Interviewer: The target is an L,D-TPase catalytic domain-containing protein from Actinomycetes.

Target sequence: MRRRSLGATLAAAALLTGAATPATAAAPPADAGQLITVRARSAGDATAVLTAWQRTGGEWTKAYGPIPAHVGKNGVGQASESTSHTPAGVWPLTEAFGIEPARTRLPYREVTTSDWWVSDVASPYYNTHFTCAPGSCPFDEAAGENLGEAGPVYAQAVVIDYNRAPVVPGAGSAFFLHVTDGKPTAGCVAIPKPDLEALLRWLDPAKHPVIEIS

Starting minibinder: QVRPDPMDEAIEEAMDKMSKEERDELMERMFKRYEAGGGGINSADAFAEVILEILARSNPALYEEFLEKL

Computed backbone of the complex, before any changes:
Amino acid sequence: MRRRSLGATLAAAALLTGAATPATAAAPPADAGQLITVRARSAGDATAVLTAWQRTGGEWTKAYGPIPAHVGKNGVGQASESTSHTPAGVWPLTEAFGIEPARTRLPYREVTTSDWWVSDVASPYYNTHFTCAPGSCPFDEAAGENLGEAGPVYAQAVVIDYNRAPVVPGAGSAFFLHVTDGKPTAGCVAIPKPDLEALLRWLDPAKHPVIEIS
Amino acid sequence: QVRPDPMDEAIEEAMDKMSKEERDELMERMFKRYEAGGGGINSADAFAEVILEILARSNPALYEEFLEKL
Repeated sequence: MRRRSLGATLAAAALLTGAATPATAAAPPADAGQLITVRARSAGDATAVLTAWQRTGGEWTKAYGPIPAHVGKNGVGQASESTSHTPAGVWPLTEAFGIEPARTRLPYREVTTSDWWVSDVASPYYNTHFTCAPGSCPFDEAAGENLGEAGPVYAQAVVIDYNRAPVVPGAGSAFFLHVTDGKPTAGCVAIPKPDLEALLRWLDPAKHPVIEIS
Repeated sequence: QVRPDPMDEAIEEAMDKMSKEERDELMERMFKRYEAGGGGINSADAFAEVILEILARSNPALYEEFLEKL
């Protein structure tokens, strides 16, 4: 059972549903030099096609893919703590983490069982990376997520900067591009490990990478 | 705007016309295919190959339509 689903089913989504600005299918920002597109064919599909693009001479050219991706079990749409949607829109890719080392230019944190992505809606640390020993954290640990306990799907992961600045409580947390286990996600985007390793080597924070989910 | 090449466009168009069951089979086979070595920059060929294999069995009319666009 996914911890995010359990934590998200408590009323939090209802308190926050009207305020979030949904991402649009607008063009990537003018300063983006790298783009990952994730495109589901139909509403409710839990799979999508992922392709990476780089800007060369003002034009986008394919850098990697297409490759298969899993998305949220309820498909692409407006995210919350309870919908199991992958957040439609265009989001920055600014940092990464994993249980294993990675070759990447992104800021990268090798994580242990003391590393959390805080999904407790009531916490002032909601939707951030936090370090505390299990049992000692200043948030509801049952709401998730302990990054070191997730297993091979978090061998490496890229943070999708949805709902981070500003943060709207309950609008959704812990959206990553990570390794697939062959199943739909609770809202993350998941791809085969060799493809994620290739994308991590390619991603460059100086090129302002974004992911477009539609 | 991002411009897919002609094969990527043909793949997307075919996937739009495939049933959910056909798309699910395609994606399952693509996941298995890429687990060992990934897709790479030219992985559209692998998608097209698997689409043809599925459609030859399940939708011969769409098979012929897709083949003409490759």

Designer: All structures and outcomes here come from calculation, not measurement.

Interviewer: What does the first trial, binder Gln1 to Leu and Phe31 to Asp, do?

Designer: Predicted affinity falls sharply. Phe31, on helix 2, lies against target Pro68, Ala69, His70, Thr180 and Pro192, while Gln1 only grazes the target. The variant cannot be placed reliably, plausibly because burying a carboxylate in that largely nonpolar patch is costly.

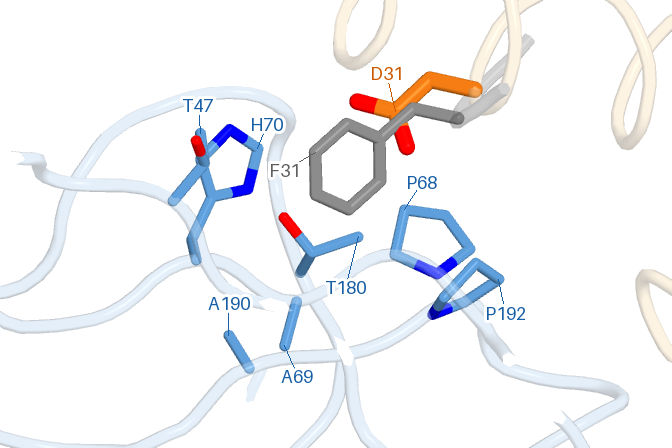
Phe31 to Asp, overlaid on the earlier pose near target Pro68, His70 and Pro192, with the old side chain gray, the new orange and target residues blue. Throughout, dashed lines are the polar contacts of just the one model drawn; the discussion ignores those that don't recur across predictions.

Interviewer: And Phe31 to Tyr with Phe47 to Leu?

Designer: Predicted binding is essentially unchanged, so the starting sequence remains the working design. The binder shifts, with Tyr31 meeting target Thr180, Asp181 and Gly182. On helix 3, Leu47 keeps target Pro66 and Pro68 but loses Val49 and Ile67. Both replacements retain hydrophobic surface, which may explain the tolerance.

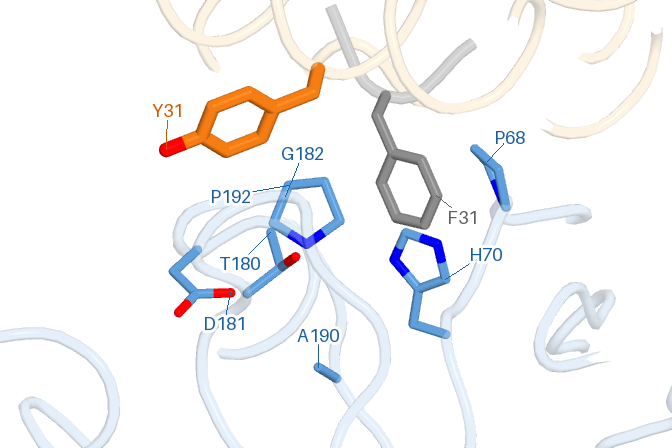
Phe31 to Tyr, with target Thr180, Asp181 and Gly182.

Interviewer: What about Glu12 to Gly and Phe47 to Arg?

Designer: The calculation strongly disfavors them and finds no dependable pose. Glu12, on helix 1, originally pairs with target Arg39, and Phe47 covers a hydrophobic stretch. Glycine removes the acid and may loosen the helix, while arginine brings charge to a nonpolar site.

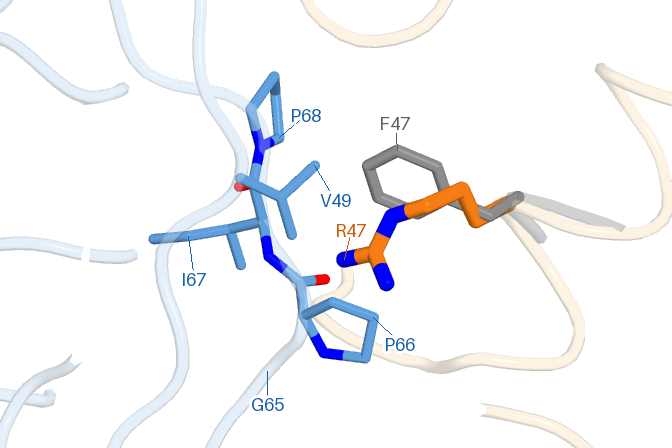
Phe47 to Arg, overlaid on the earlier pose beside target Val49, Pro66 and Pro68.

Interviewer: Met15 to Ser and Ala44 to Phe?

Designer: Predicted binding is greatly reduced, with no convincing placement. In the working design, Met15 rests against target Arg41 and Val49, and Ala44 against target Pro66. Serine may be too small and polar, or phenylalanine too bulky.

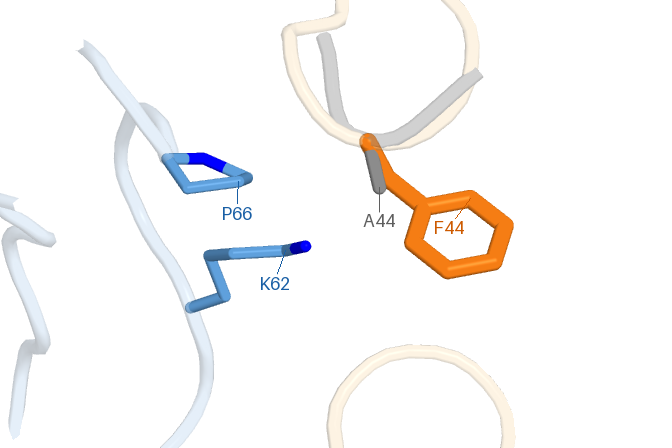
Ala44 to Phe, overlaid on the earlier pose near target Lys62 and Pro66.

Interviewer: How do Asp5 to Glu, Met27 to Ile and Phe31 to Asn fare?

Designer: Predicted affinity falls steeply. Glu5 keeps the salt bridge to target Lys62. In a shifted pose, Ile27 adds target Ala69 and His70, but Asn31 retains only Thr180 and Pro192, and binder Tyr34 loses its original packing. A short amide probably replaces the ring poorly.

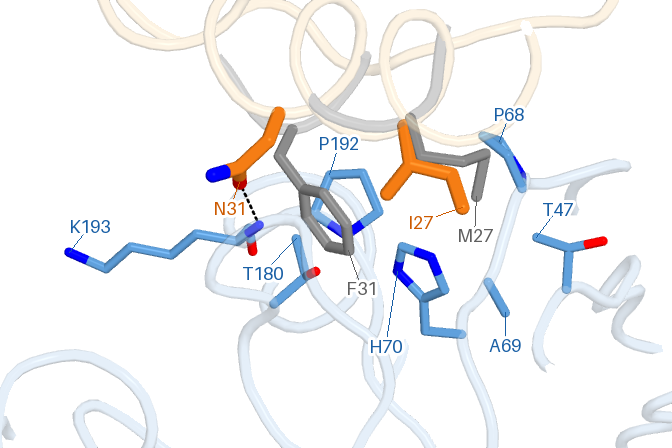
Phe31 to Asn and Met27 to Ile near target Pro68, His70 and Pro192, with the old binder overlaid on the new pose.

Interviewer: Met30 to Phe, Tyr34 to His and Ala36 to Ile?

Designer: These are disfavored by the calculation. The binder shifts, Phe30 adds target Pro192, and Ile36 makes no lasting contact. His34 keeps Pro192 but loses tyrosine's packing against target Ile67 and Pro68 and its hydrogen bond to the Pro66 backbone, perhaps for lack of reach.

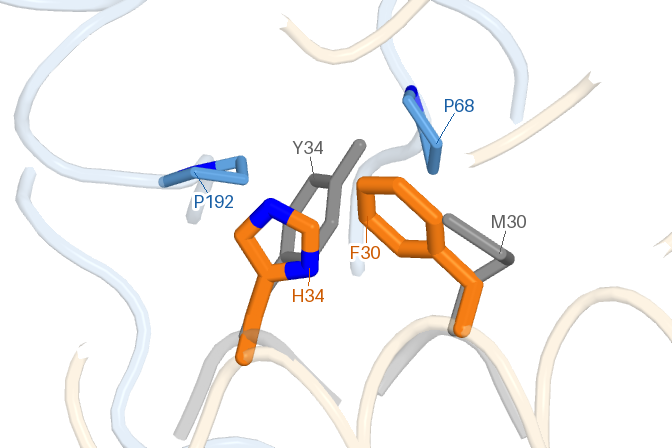
Tyr34 to His and Met30 to Phe near target Pro68 and Pro192, with the old binder overlaid on the new pose.

Interviewer: What happens with Tyr34 to Trp and Gly38 to Lys?

Designer: Predicted affinity stays about level, and neither change is kept. Trp34 preserves tyrosine's packing and hydrogen-bonds to target Asp195 instead of Pro66, suggesting that a large aromatic suits this site. Lys38, in the loop, finds no stable partner.

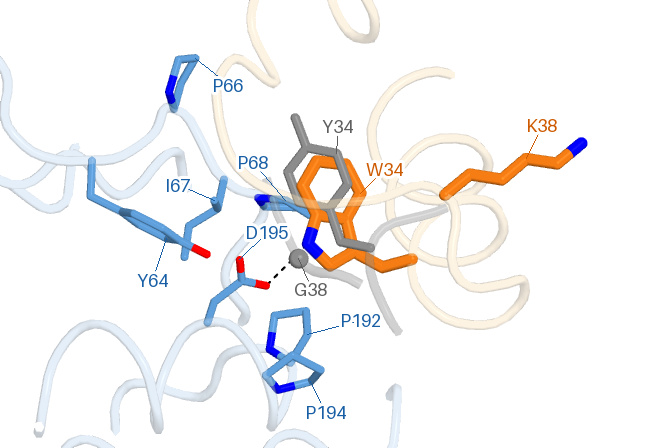
Tyr34 to Trp and Gly38 to Lys, with target Ile67, Pro68, Pro192 and Asp195.

Interviewer: Met15 to Glu, Phe31 to Arg and Ala44 to Leu?

Designer: Predicted binding is severely reduced, and no reliable complex emerges. Hydrophobic side chains facing target Val49 and Pro68 become charged, while leucine may crowd target Pro66. Any of these could be responsible.

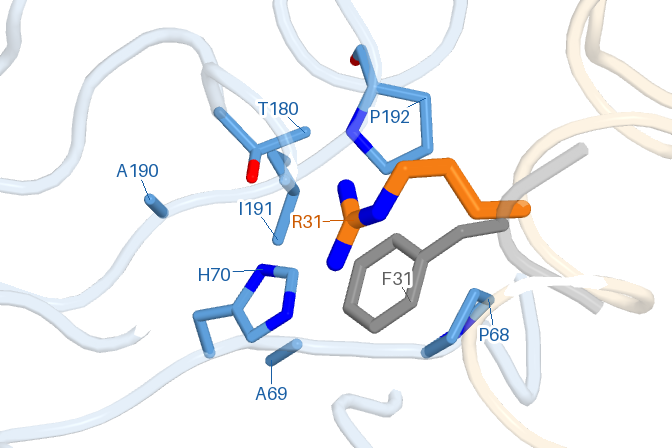
Phe31 to Arg, overlaid on the earlier pose near target Pro68, His70 and Pro192.

Interviewer: And Arg3 to Val with Phe31 to Met?

Designer: Predicted affinity rises, and both changes enter the working design. Met31, hydrophobic and flexible, reaches the same target residues as phenylalanine. Val3, like arginine, only brushes target Trp53. Elsewhere, binder Glu12 gains a salt bridge to target Arg41. The contacts don't reveal which change helps.

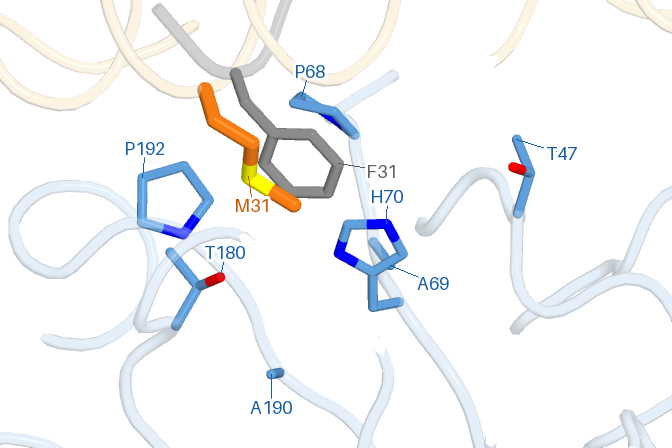
Phe31 to Met, with target Pro68, Ala69, His70, Thr180 and Pro192.

Interviewer: Met30 to Arg, Ile41 to Leu and Ser43 to Gln?

Designer: The calculation heavily disfavors this trial, leaving the pose uncertain. Beforehand, Met30 touches target Pro68, Ile41 touches target Ala63, and Ser43 hydrogen-bonds to the target's Pro66 backbone. Glutamine may be too long for that bond, and arginine may suit the proline surface poorly.

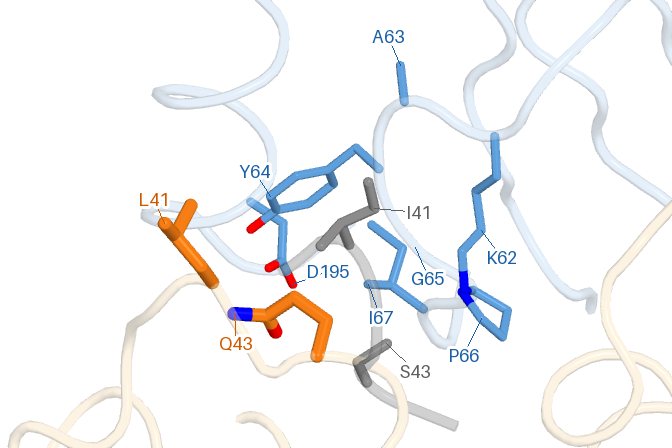
Ser43 to Gln and Ile41 to Leu, with target Ala63, Gly65 and Pro66.

Interviewer: What about Glu12 to Arg and Gly40 to Tyr?

Designer: Predicted binding is reduced. Glu12 pairs with target Arg39 and Arg41, whereas Arg12 holds neither, probably through charge repulsion. Tyr40 also loses glycine's backbone hydrogen bonds to target Tyr64 and Gly65, so both changes may contribute.

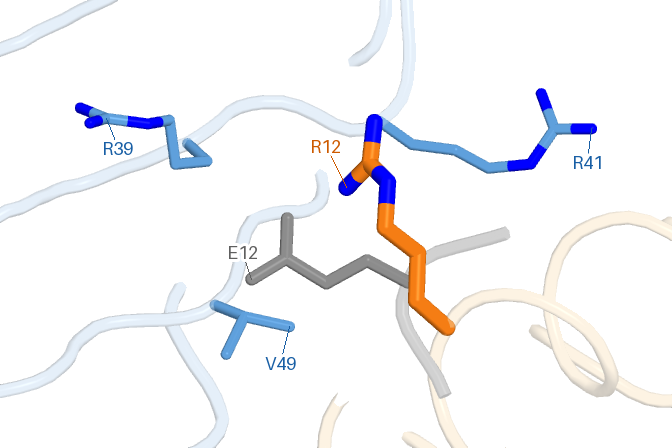
Glu12 to Arg, with target Arg39, Arg41 and Val49.

Interviewer: Pro4 to Met, Met27 to Ile and Asn42 to Asp?

Designer: The calculation favors them, and all three join the working design. Met4 settles against target Trp53, which proline only skims, and binder Val3 gains a backbone hydrogen bond to target Trp60. Removing proline may free that segment to fit. Ile27 keeps target Thr47 and Pro68 but drops Ala69 and His70. Position 42 has no persistent contact either way.

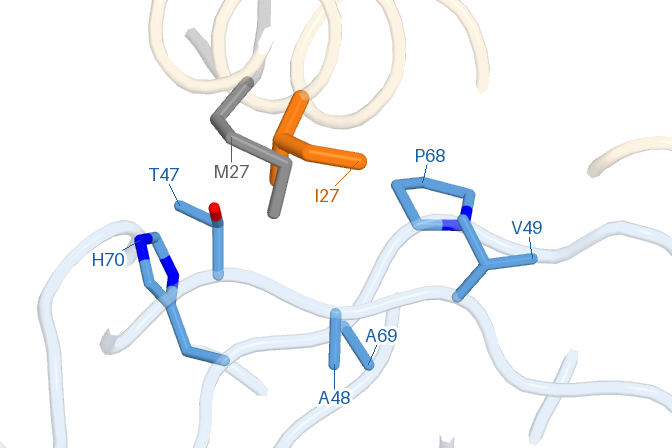
Met27 to Ile, with target Thr47, Pro68, Ala69 and His70.

Interviewer: How about Met15 to Phe with Phe47 to Val?

Designer: There is a large fall in predicted affinity. Phe15 adds target Thr47 and Ala48, but Val47 loses target Val49 and Pro66. The binder shifts, and its backbone bond to target Trp60 disappears. Extra bulk in one place apparently cannot make up for a gap in another.

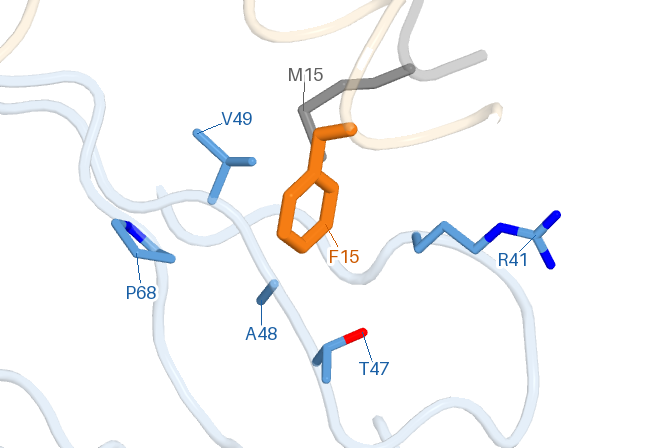
Met15 to Phe, with target Arg41, Thr47, Ala48 and Val49.

Interviewer: Met15 to Leu, Ile41 to Pro and Ser43 to Gly?

Designer: Predicted binding is much reduced. The binder docks differently, its Leu15 meeting the target's own Leu15 instead of Arg41 and Val49. Gly43 lacks the hydroxyl that bonds to target Pro66, and together with Pro41 it may reshape the entry to helix 3.

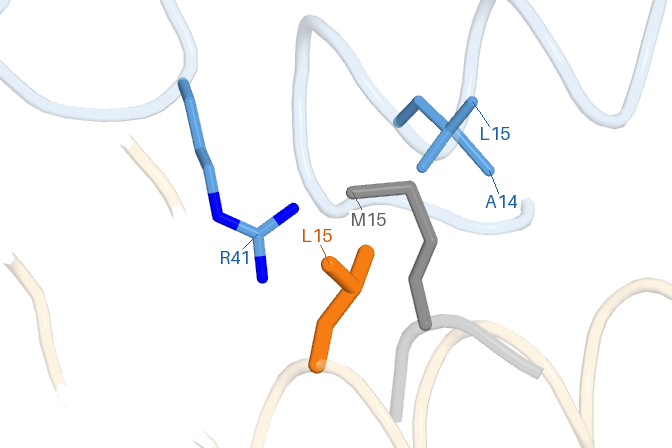
Met15 to Leu near target Ala14, Leu15 and Arg41, with the old binder overlaid on the new pose.

Interviewer: Glu12 to Asp, Asp16 to Tyr and Arg23 to Lys?

Designer: Predicted affinity hardly moves, so the working design stands. Asp12 still pairs with target Arg41, though not Arg39, and Lys23 keeps the links to target Ser42 and Asp45. Tyr16 gives up salt bridges to both arginines. Preserving the charges at binder positions 12 and 23 may be enough.

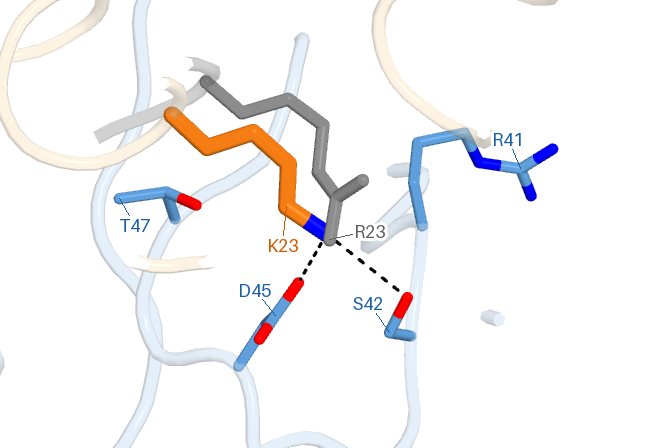
Arg23 to Lys, with target Arg41, Ser42 and Asp45.

Interviewer: And Gly38 to His with Phe47 to Val?

Designer: Predicted affinity falls. His38 loses glycine's glancing contact with target Pro194 and Asp195, and binder Gly39 loses its hydrogen bond to Asp195. Val47 keeps only target Pro66, probably being too short to span the surface phenylalanine covers.

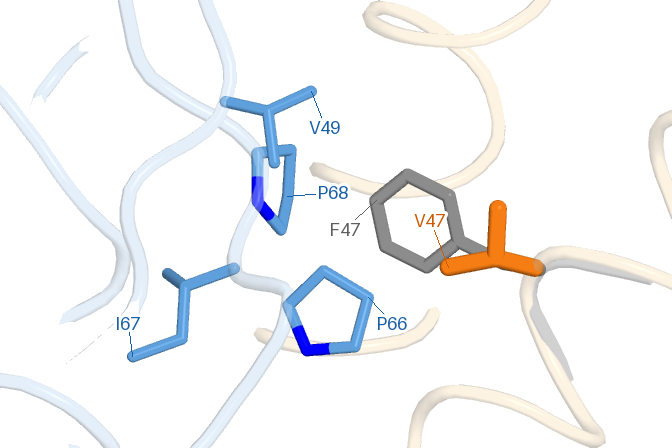
Phe47 to Val, with target Val49, Pro66, Ile67 and Pro68.

Interviewer: Which design comes out best overall?

Designer: The one carrying Arg3 to Val, Pro4 to Met, Met27 to Ile, Phe31 to Met and Asn42 to Asp. Its predicted binding is improved over the start, and its interface is confidently modelled.

Final sequence: QVVMDPMDEAIEEAMDKMSKEERDELIERMMKRYEAGGGGIDSADAFAEVILEILARSNPALYEEFLEKL

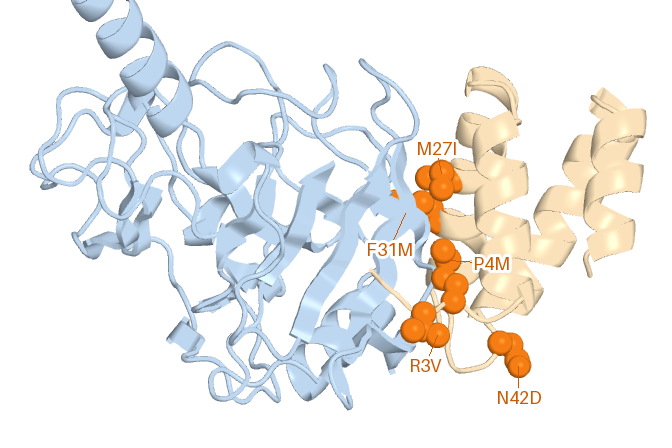
The whole final complex, with the target pale blue, the binder pale orange and side chains that differ from the start as orange spheres.

Interviewer: What does this target want from a binder?

Designer: The predictions favor hydrophobic cover around target Pro66, Pro68 and Pro192. That means methionine or an aromatic at binder position 31, a large aromatic at 34, phenylalanine or leucine at 47, and nonpolar residues at 27 and 30. Around this core, they favor binder Met15 against target Val49, an acid at 12 facing target Arg39 and Arg41, a positive charge at 23 facing target Asp45, and a nonpolar N-terminal segment along target Trp53 and Trp60. Binder Gly40, Ser43 and Ala44 seem best left as they are.

Variants with charged or small polar residues at binder positions 15 or 31, arginine at 12, 30 or 47, or valine at 47 are all disfavored. Because the changes come in groups, each single-position preference remains an inference.